The target is 3'(2'),5'-bisphosphate nucleotidase from Pentapetalae.

Target sequence: MEPLHRKNKPISWLKSAIPVRVSSVDNPALATFCEPVEKSNSSHSFTAGLAHSVGLRKEPLRVYSMVKYAAIARGDAEIFMKFARTGYKEKIWDHAAGVIIIEKAGGVVTDAGGSRLDFSKGMFLEDLDRGIIACCGAKLHERIVGAVDASWNSSSL

Starting minibinder: GPVILTKEFWKKIGEKAYALSKKGGSLDELADMIRKEFRKGVKKEKKSAKNKKEKEAAETAQIMLDLLESVIDSN

This is the structural model for those sequences.
Amino acid sequence: MEPLHRKNKPISWLKSAIPVRVSSVDNPALATFCEPVEKSNSSHSFTAGLAHSVGLRKEPLRVYSMVKYAAIARGDAEIFMKFARTGYKEKIWDHAAGVIIIEKAGGVVTDAGGSRLDFSKGMFLEDLDRGIIACCGAKLHERIVGAVDASWNSSSL
Amino acid sequence: GPVILTKEFWKKIGEKAYALSKKGGSLDELADMIRKEFRKGVKKEKKSAKNKKEKEAAETAQIMLDLLESVIDSN
């Protein structure tokens, strides 16, 4: 699949009528992960290390805005990760629609500690544990969440 | 990156997600709220589009709405 952020994804790939749900890929070596283009909001070196430790082999897709959520919900990618700098507050309007569409499509979204995102605490995700991890399925999700502590302790964000 | 729908639209989604979540709103209620806001936002984008670039943005927004509708209706 062509990297979404380097070339505009043709609109036609979004027009498929059947079926709209997450990918069934469980094998990390076959999974594609997405992350934000902006280095200031996500450490690409940290996510590369985490991806390596869990067995991801494919190059990341670096994407903007709603495309990342659409790609996962449609099954074109399997994983989204975002690890912002300590102290950065995630705005719920950047995530609410995407989280809902992924969950409706059968996916899993949590913070890095495995807790679901809580939109009831205000316009910011105040209790977010380090970052956001969205996956097409529970097996990949558990593998990534389970590797976060080791990767986090060996690097600084 | 490409702008689809307005910043005001996205902030409204967030405000409504917060309000529903405070009241214990279900995933289905949140999805229905988002669907309704997308329908309004896309209609507005299509109505106001005047040039090729704006019409392409409106078509992109329509395709995102169609995806959202399909996901909700399928699940």
């Amino acid at each position: 699949m062509e990297p979404l952020h380097r070339k505009n994804k043709p609109i036609s790939w979004l027009k498929s009528a059947i079926p709209v749900r997450v990918s069934s890929v469980d094998n990390p070596a076959l999974a594609t992960f997405c992350e934000p283009v902006e280095k200031s909001n996500s450490s690409h070196s940290f996510t590369a290390g985490l991806a390596h430790s869990v067995g991801l082999r494919k190059e990341p897709l670096r994407v903007y805005s709603m495309v990342k959520y659409a790609a996962i919900a449609r099954g074109d990618a399997e994983i989204f990760m975002k690890f912002a700098r300590t102290g950065y507050k995630e705005k719920i309007w950047d995530h609410a629609a995407g989280v809902i569409i992924i969950e409706k499509a059968g996916g899993v979204v949590t913070d890095a500690g495995g807790s679901r995102l809580d939109f009831s605490k205000g316009m910011f995700l105040e209790d977010l544990d380090r970052g956001i991890i969205a996956c097409c399925g529970a097996k990949l999700h558990e593998r990534i969440v389970g590797a976060v502590d080791a990767s986090w302790n060996s690097s600084s964000l | 990156g490409p702008v689809i729908l307005t910043k005001e639209f996205w902030k409204k989604i967030g405000e409504k997600a917060y309000a529903l979540s405070k009241k214990g709103g279900s995933l289905d209620e949140l999805a229905d709220m988002i669907r309704k806001e997308f329908r309004k936002g896309v209609k507005k984008e299509k109505k106001s589009a005047k040039n090729k670039k704006e019409k392409e943005a409106a078509e992109t927004a329509q395709i995102m709405l169609d995806l959202l509708e399909s996901v909700i209706d399928s699940n």

Nothing here is measured in a lab: every structure and every outcome is a computer prediction.

## S21D

Problem: What does S21D do in the binder's first helix?

Solution: It causes a large predicted loss. S21 rests against the target's F119 and S120, whereas the variant cannot be placed reliably on the target. Aspartate may be too costly to bury here, since its charge favors water.

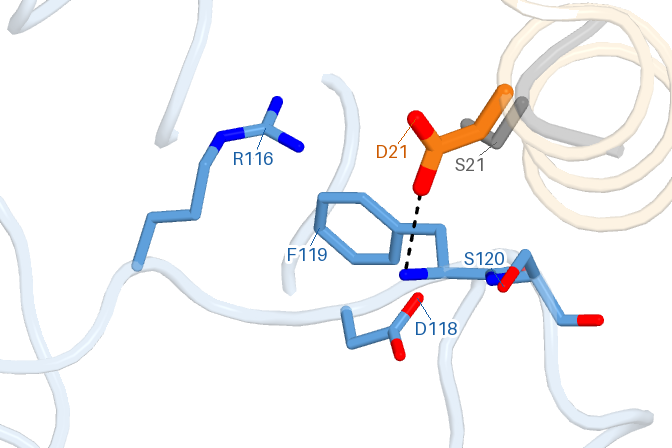
S21D near target F119 and S120, with the old side chain gray, the new one orange and target residues blue. The close-ups each come from a single predicted structure, whose polar contacts are dashed; a bond that most other predictions lack is treated as absent in the text.

## N75L

Problem: How does N75L fare at the binder's C-terminus?

Solution: Computed binding goes down sharply. N75 hydrogen-bonds to target R21 and the backbone of K104, and lies against K104 too. Leucine's side chain cannot hydrogen-bond, which may be why no dependable complex emerges.

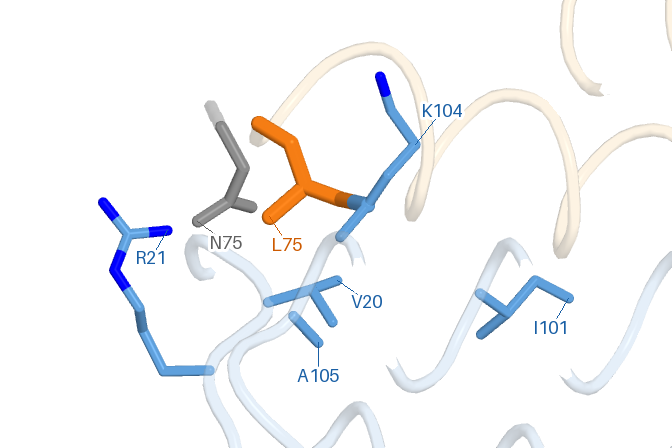
N75L near target R21 and K104.

## S70R

Problem: What follows from S70R in the binder's third helix?

Solution: The substitution is predicted to be helpful. Both residues touch target V20, but the longer arginine also hydrogen-bonds to the backbone of target I18, a plausible source of the gain. This variant becomes the parent sequence.

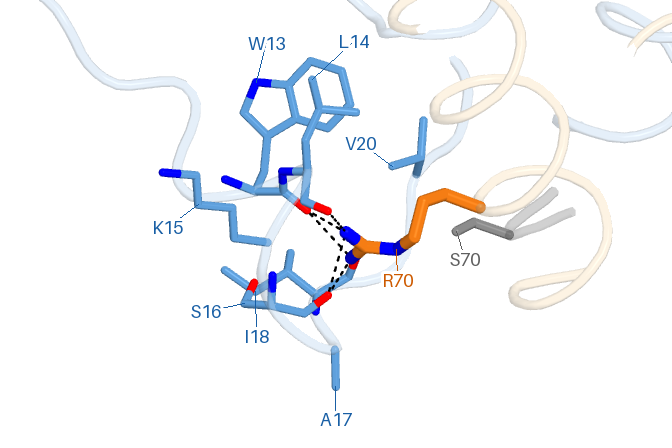
S70R near target I18 and V20.

## I34T

Problem: What is the effect of I34T in the second helix?

Solution: It is predicted to be harmless, but is not kept. I34 meets target A97 and I100, while the smaller threonine reaches only A97. Binder V71 also loses target I101, but binder W10 and I13 now touch A97, perhaps compensating.

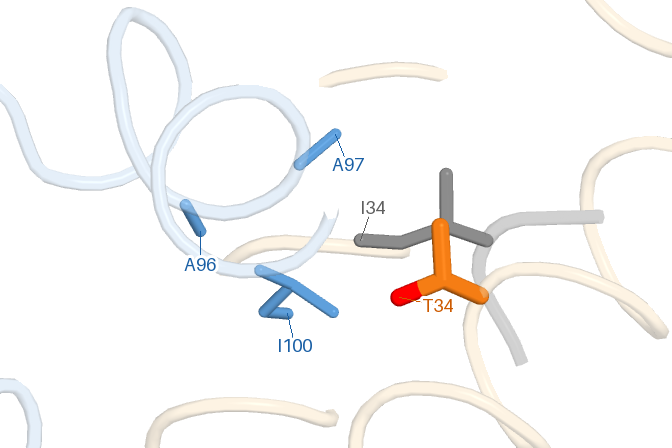
I34T near target A97 and I100.

## V71T and S74D

Problem: How do V71T and S74D act together in the third helix?

Solution: The variant is a poorer predicted binder. T71 keeps valine's contacts with target I101, K104 and A105 but loses V20. Like serine, D74 touches target P19 and hydrogen-bonds to the V20 backbone. A hydroxyl may suit the greasy patch around binder position 71 poorly, though the new charge at 74 could also be responsible.

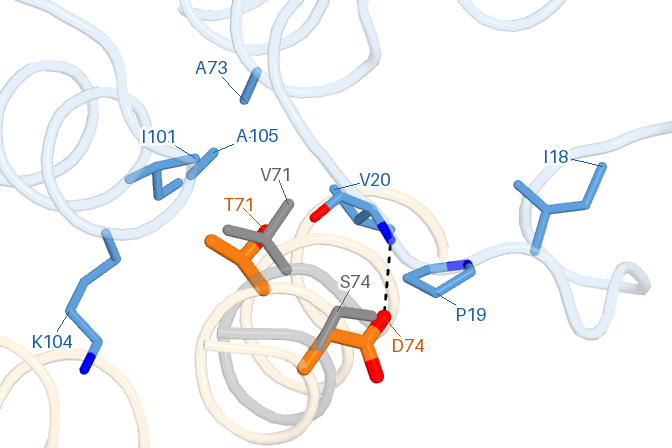
V71T and S74D near target P19, V20, I101, K104 and A105.

## Y18R

Problem: What happens with Y18R in the first helix?

Solution: It is predicted to be very damaging. Y18 lies along the target loop of S120, K121, G122 and M123, while the arginine variant has no trustworthy placement. A flexible, charged side chain is probably a poor stand-in for the broad ring.

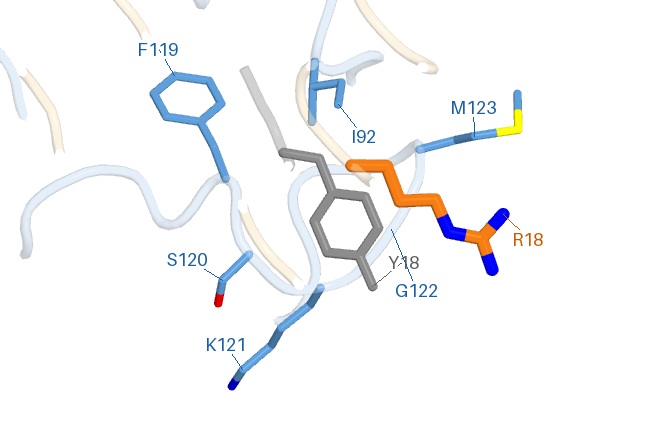
Y18R near the target loop from F119 to M123.

## V3E and R70S

Problem: What comes of pairing V3E, in the N-terminal loop, with R70S?

Solution: Computed binding goes up, and this becomes the parent sequence. V3 has no consistent target contact, and E3 only grazes target S65. Restoring serine at binder position 70 keeps target V20 but gives up the hydrogen bond to I18.

The contacts do not explain the gain. Still, the variant differs from the start only by V3E, so that substitution appears helpful in itself.

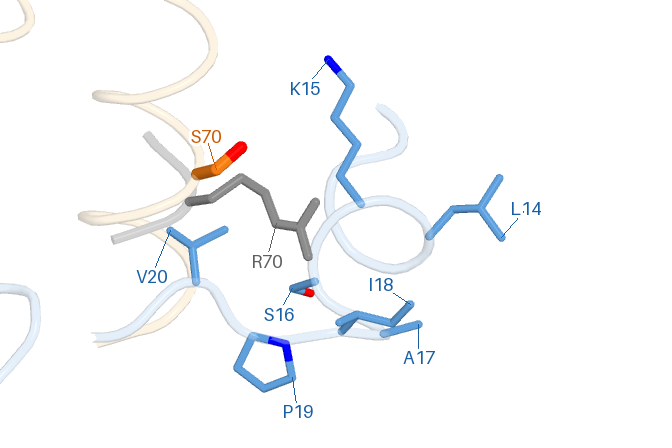
R70S near target I18 and V20.

## W10E and L67F

Problem: How does the binder respond to W10E in the first helix and L67F in the third?

Solution: The pair is predicted to be harmful. W10 contacts target M66, whereas E10 meets W93 and sits near the like charge of target D94. F67 keeps leucine's contacts with target A70 and R74, adding L14, V20 and I101, while binder M64 loses A70. Repulsion and the missing tryptophan may outweigh the extra packing, but the two effects cannot be separated.

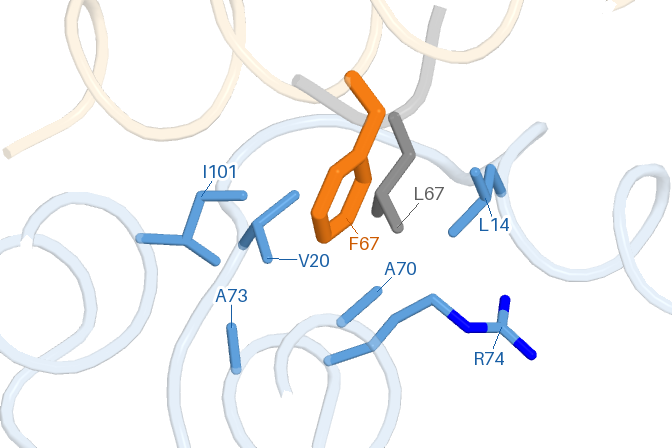
L67F near target L14, V20, A70, R74 and I101.

## Y18K and G41A

Problem: What do Y18K and the second-helix substitution G41A do together?

Solution: They bring a large predicted loss. In the parent sequence, Y18 covers target S120 through M123 and G41 has no regular partner on the target. The variant's position is too uncertain to read contacts from. The resemblance to Y18R casts suspicion on lysine, without clearing G41A.

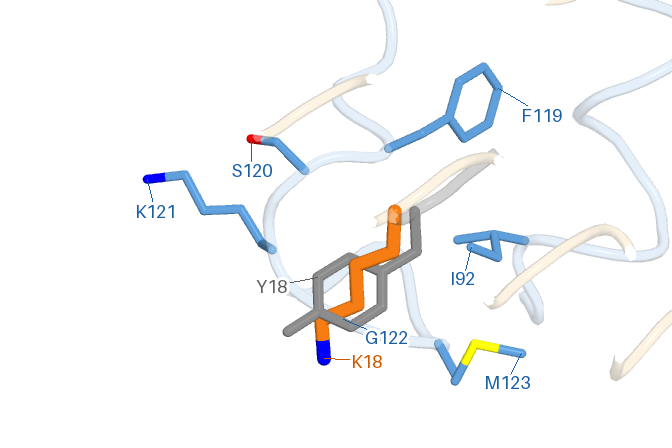
Y18K near target S120 to M123, with the variant laid onto the earlier design's pose.

## D32E

Problem: What does D32E do in the second helix?

Solution: Computed binding is essentially unchanged, and the parent sequence stays. Neither residue makes a lasting contact with the target, so lengthening the side chain while keeping its charge probably matters little.

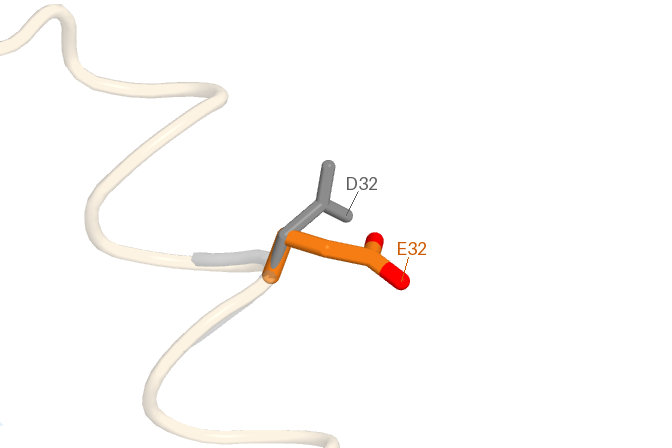
D32E, with the old binder laid onto the new pose and no target residue close enough to draw.

## K11E

Problem: How does the charge reversal K11E fare in the first helix?

Solution: It is a predicted loss. Both residues touch target W93, but lysine's long chain and positive charge may suit that aromatic ring better. Other contacts shift too: binder P2, L27 and A31 lose target Y64, E103 and K104 respectively, while binder L30, A31 and I34 gain F119, I100 and A96.

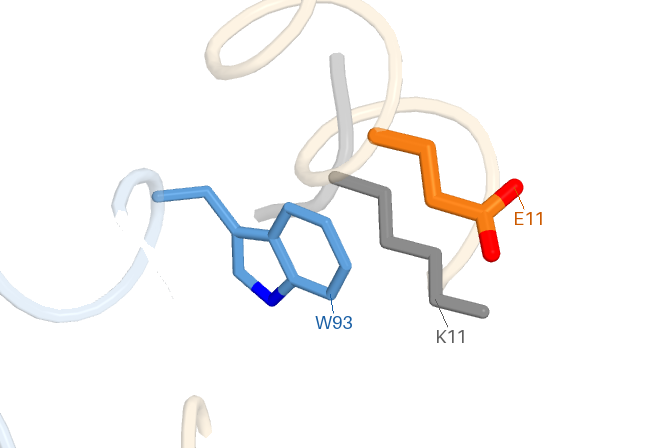
K11E beside target W93.

## K22Q and V71M

Problem: What results from K22Q in the first helix with V71M in the third?

Solution: The variant is a much poorer predicted binder, with no reliable bound arrangement. In the parent sequence, K22 touches target S120 and V71 nestles among target V20, I101, K104 and A105. Methionine may be too long for that space, though K22Q could share the blame.

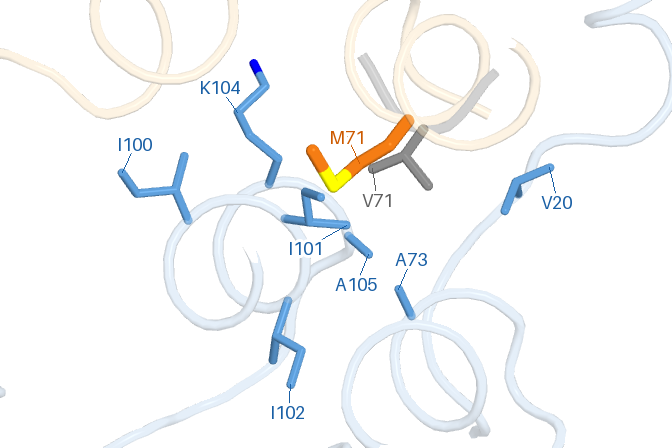
V71M near target V20, I101, K104 and A105, with the variant laid onto the earlier design's pose.

## S21A

Problem: What is the effect of S21A in the first helix?

Solution: Computed binding goes down, though less steeply than with S21D. Alanine still touches target F119 and S120, but among other shifts, binder Y18 loses target M123 and binder P2 loses Y64. Taken together, the two variants suggest a preference for a small, uncharged, polar residue, although no hydrogen bond from serine is seen.

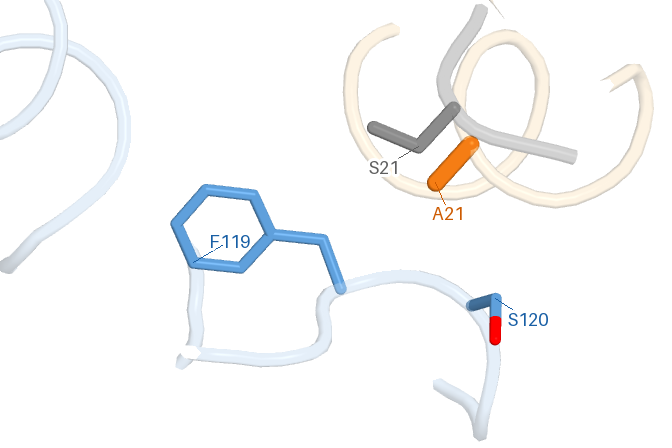
S21A near target F119 and S120.

## Y18S

Problem: How does Y18S compare with the parent sequence?

Solution: It is predicted to be damaging. Serine hydrogen-bonds to the backbone of target F119 but gives up tyrosine's contacts with S120 through M123. Meanwhile, target Y64 trades binder P2 for E3. The new bond seems insufficient to replace the ring, though it may explain why the loss is milder than with arginine.

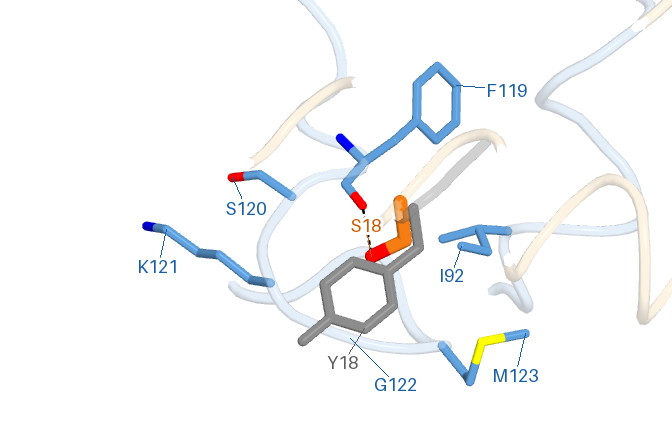
Y18S near target F119 to M123.

## K11Y and Y18I

Problem: What happens when K11Y and Y18I are combined in the first helix?

Solution: The pair is predicted to be very harmful. Y11 keeps target W93 and adds M123. I18 keeps target G122 and M123 and adds I92, but loses S120 and K121. Hydrophobic bulk may not replace a flat ring along this loop, although neither substitution is tested alone.

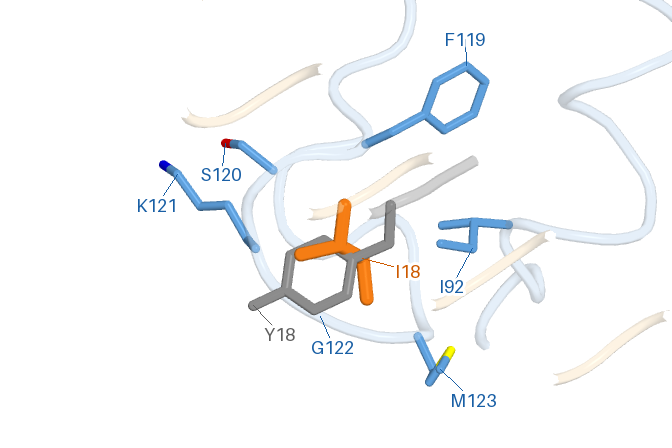
Y18I near target I92 and S120 to M123.

## L68I

Problem: What does L68I do in the third helix?

Solution: It is predicted to be advantageous and is kept. Both residues contact target I101, and binder I34 now reaches I101 as well. Moving the side chain's branch closer to the backbone may let this hydrophobic cluster fit more snugly.

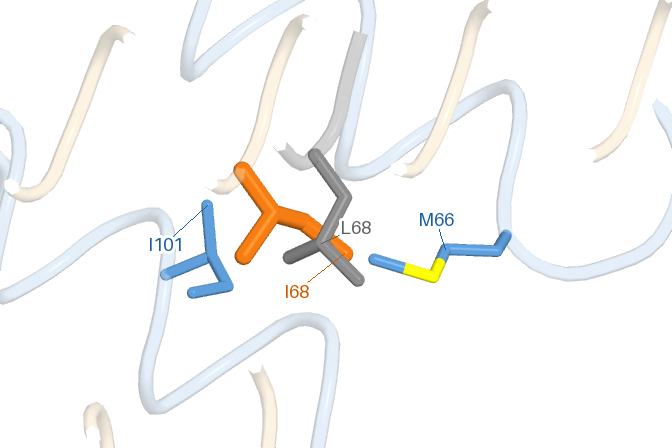
L68I near target M66 and I101.

## What the target wants

The best design carries V3E and L68I, and is a far better predicted binder than the start.

Final sequence: GPEILTKEFWKKIGEKAYALSKKGGSLDELADMIRKEFRKGVKKEKKSAKNKKEKEAAETAQIMLDLIESVIDSN

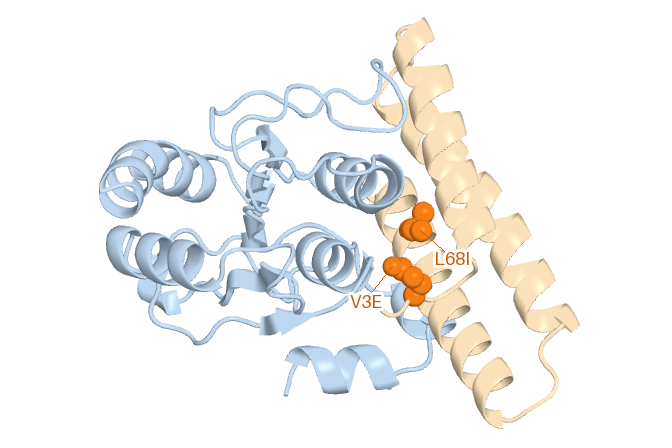
The whole final complex, with the target pale blue, the binder pale orange and side chains that differ from the start as orange spheres.

Along the target loop from F119 to M123, the predictions favor tyrosine at binder position 18 and serine at 21. Every variant that replaces either shows a predicted loss, a large one whenever the replacement is charged. Beside target W93, binder position 11 does better with lysine than glutamate.

Against the target's helices, the modelled interface is largely hydrophobic. Binder W10, F38 and M64 cover target M66, while binder L27, L30 and I34 meet I100, although position 34 tolerates threonine. At target I101, the predictions favor isoleucine at binder position 68. Keeping W10 and V71 looks prudent, as does avoiding an acid near target D94, but that evidence comes only from paired substitutions.

Polar groups complete the interface. Binder D28 forms a salt bridge with target K104, and binder S74 and N75 hydrogen-bond to the target's V20 backbone in the final design. The predictions favor asparagine over leucine at binder position 75, and glutamate over valine at 3, for reasons the contacts leave unclear in the latter case.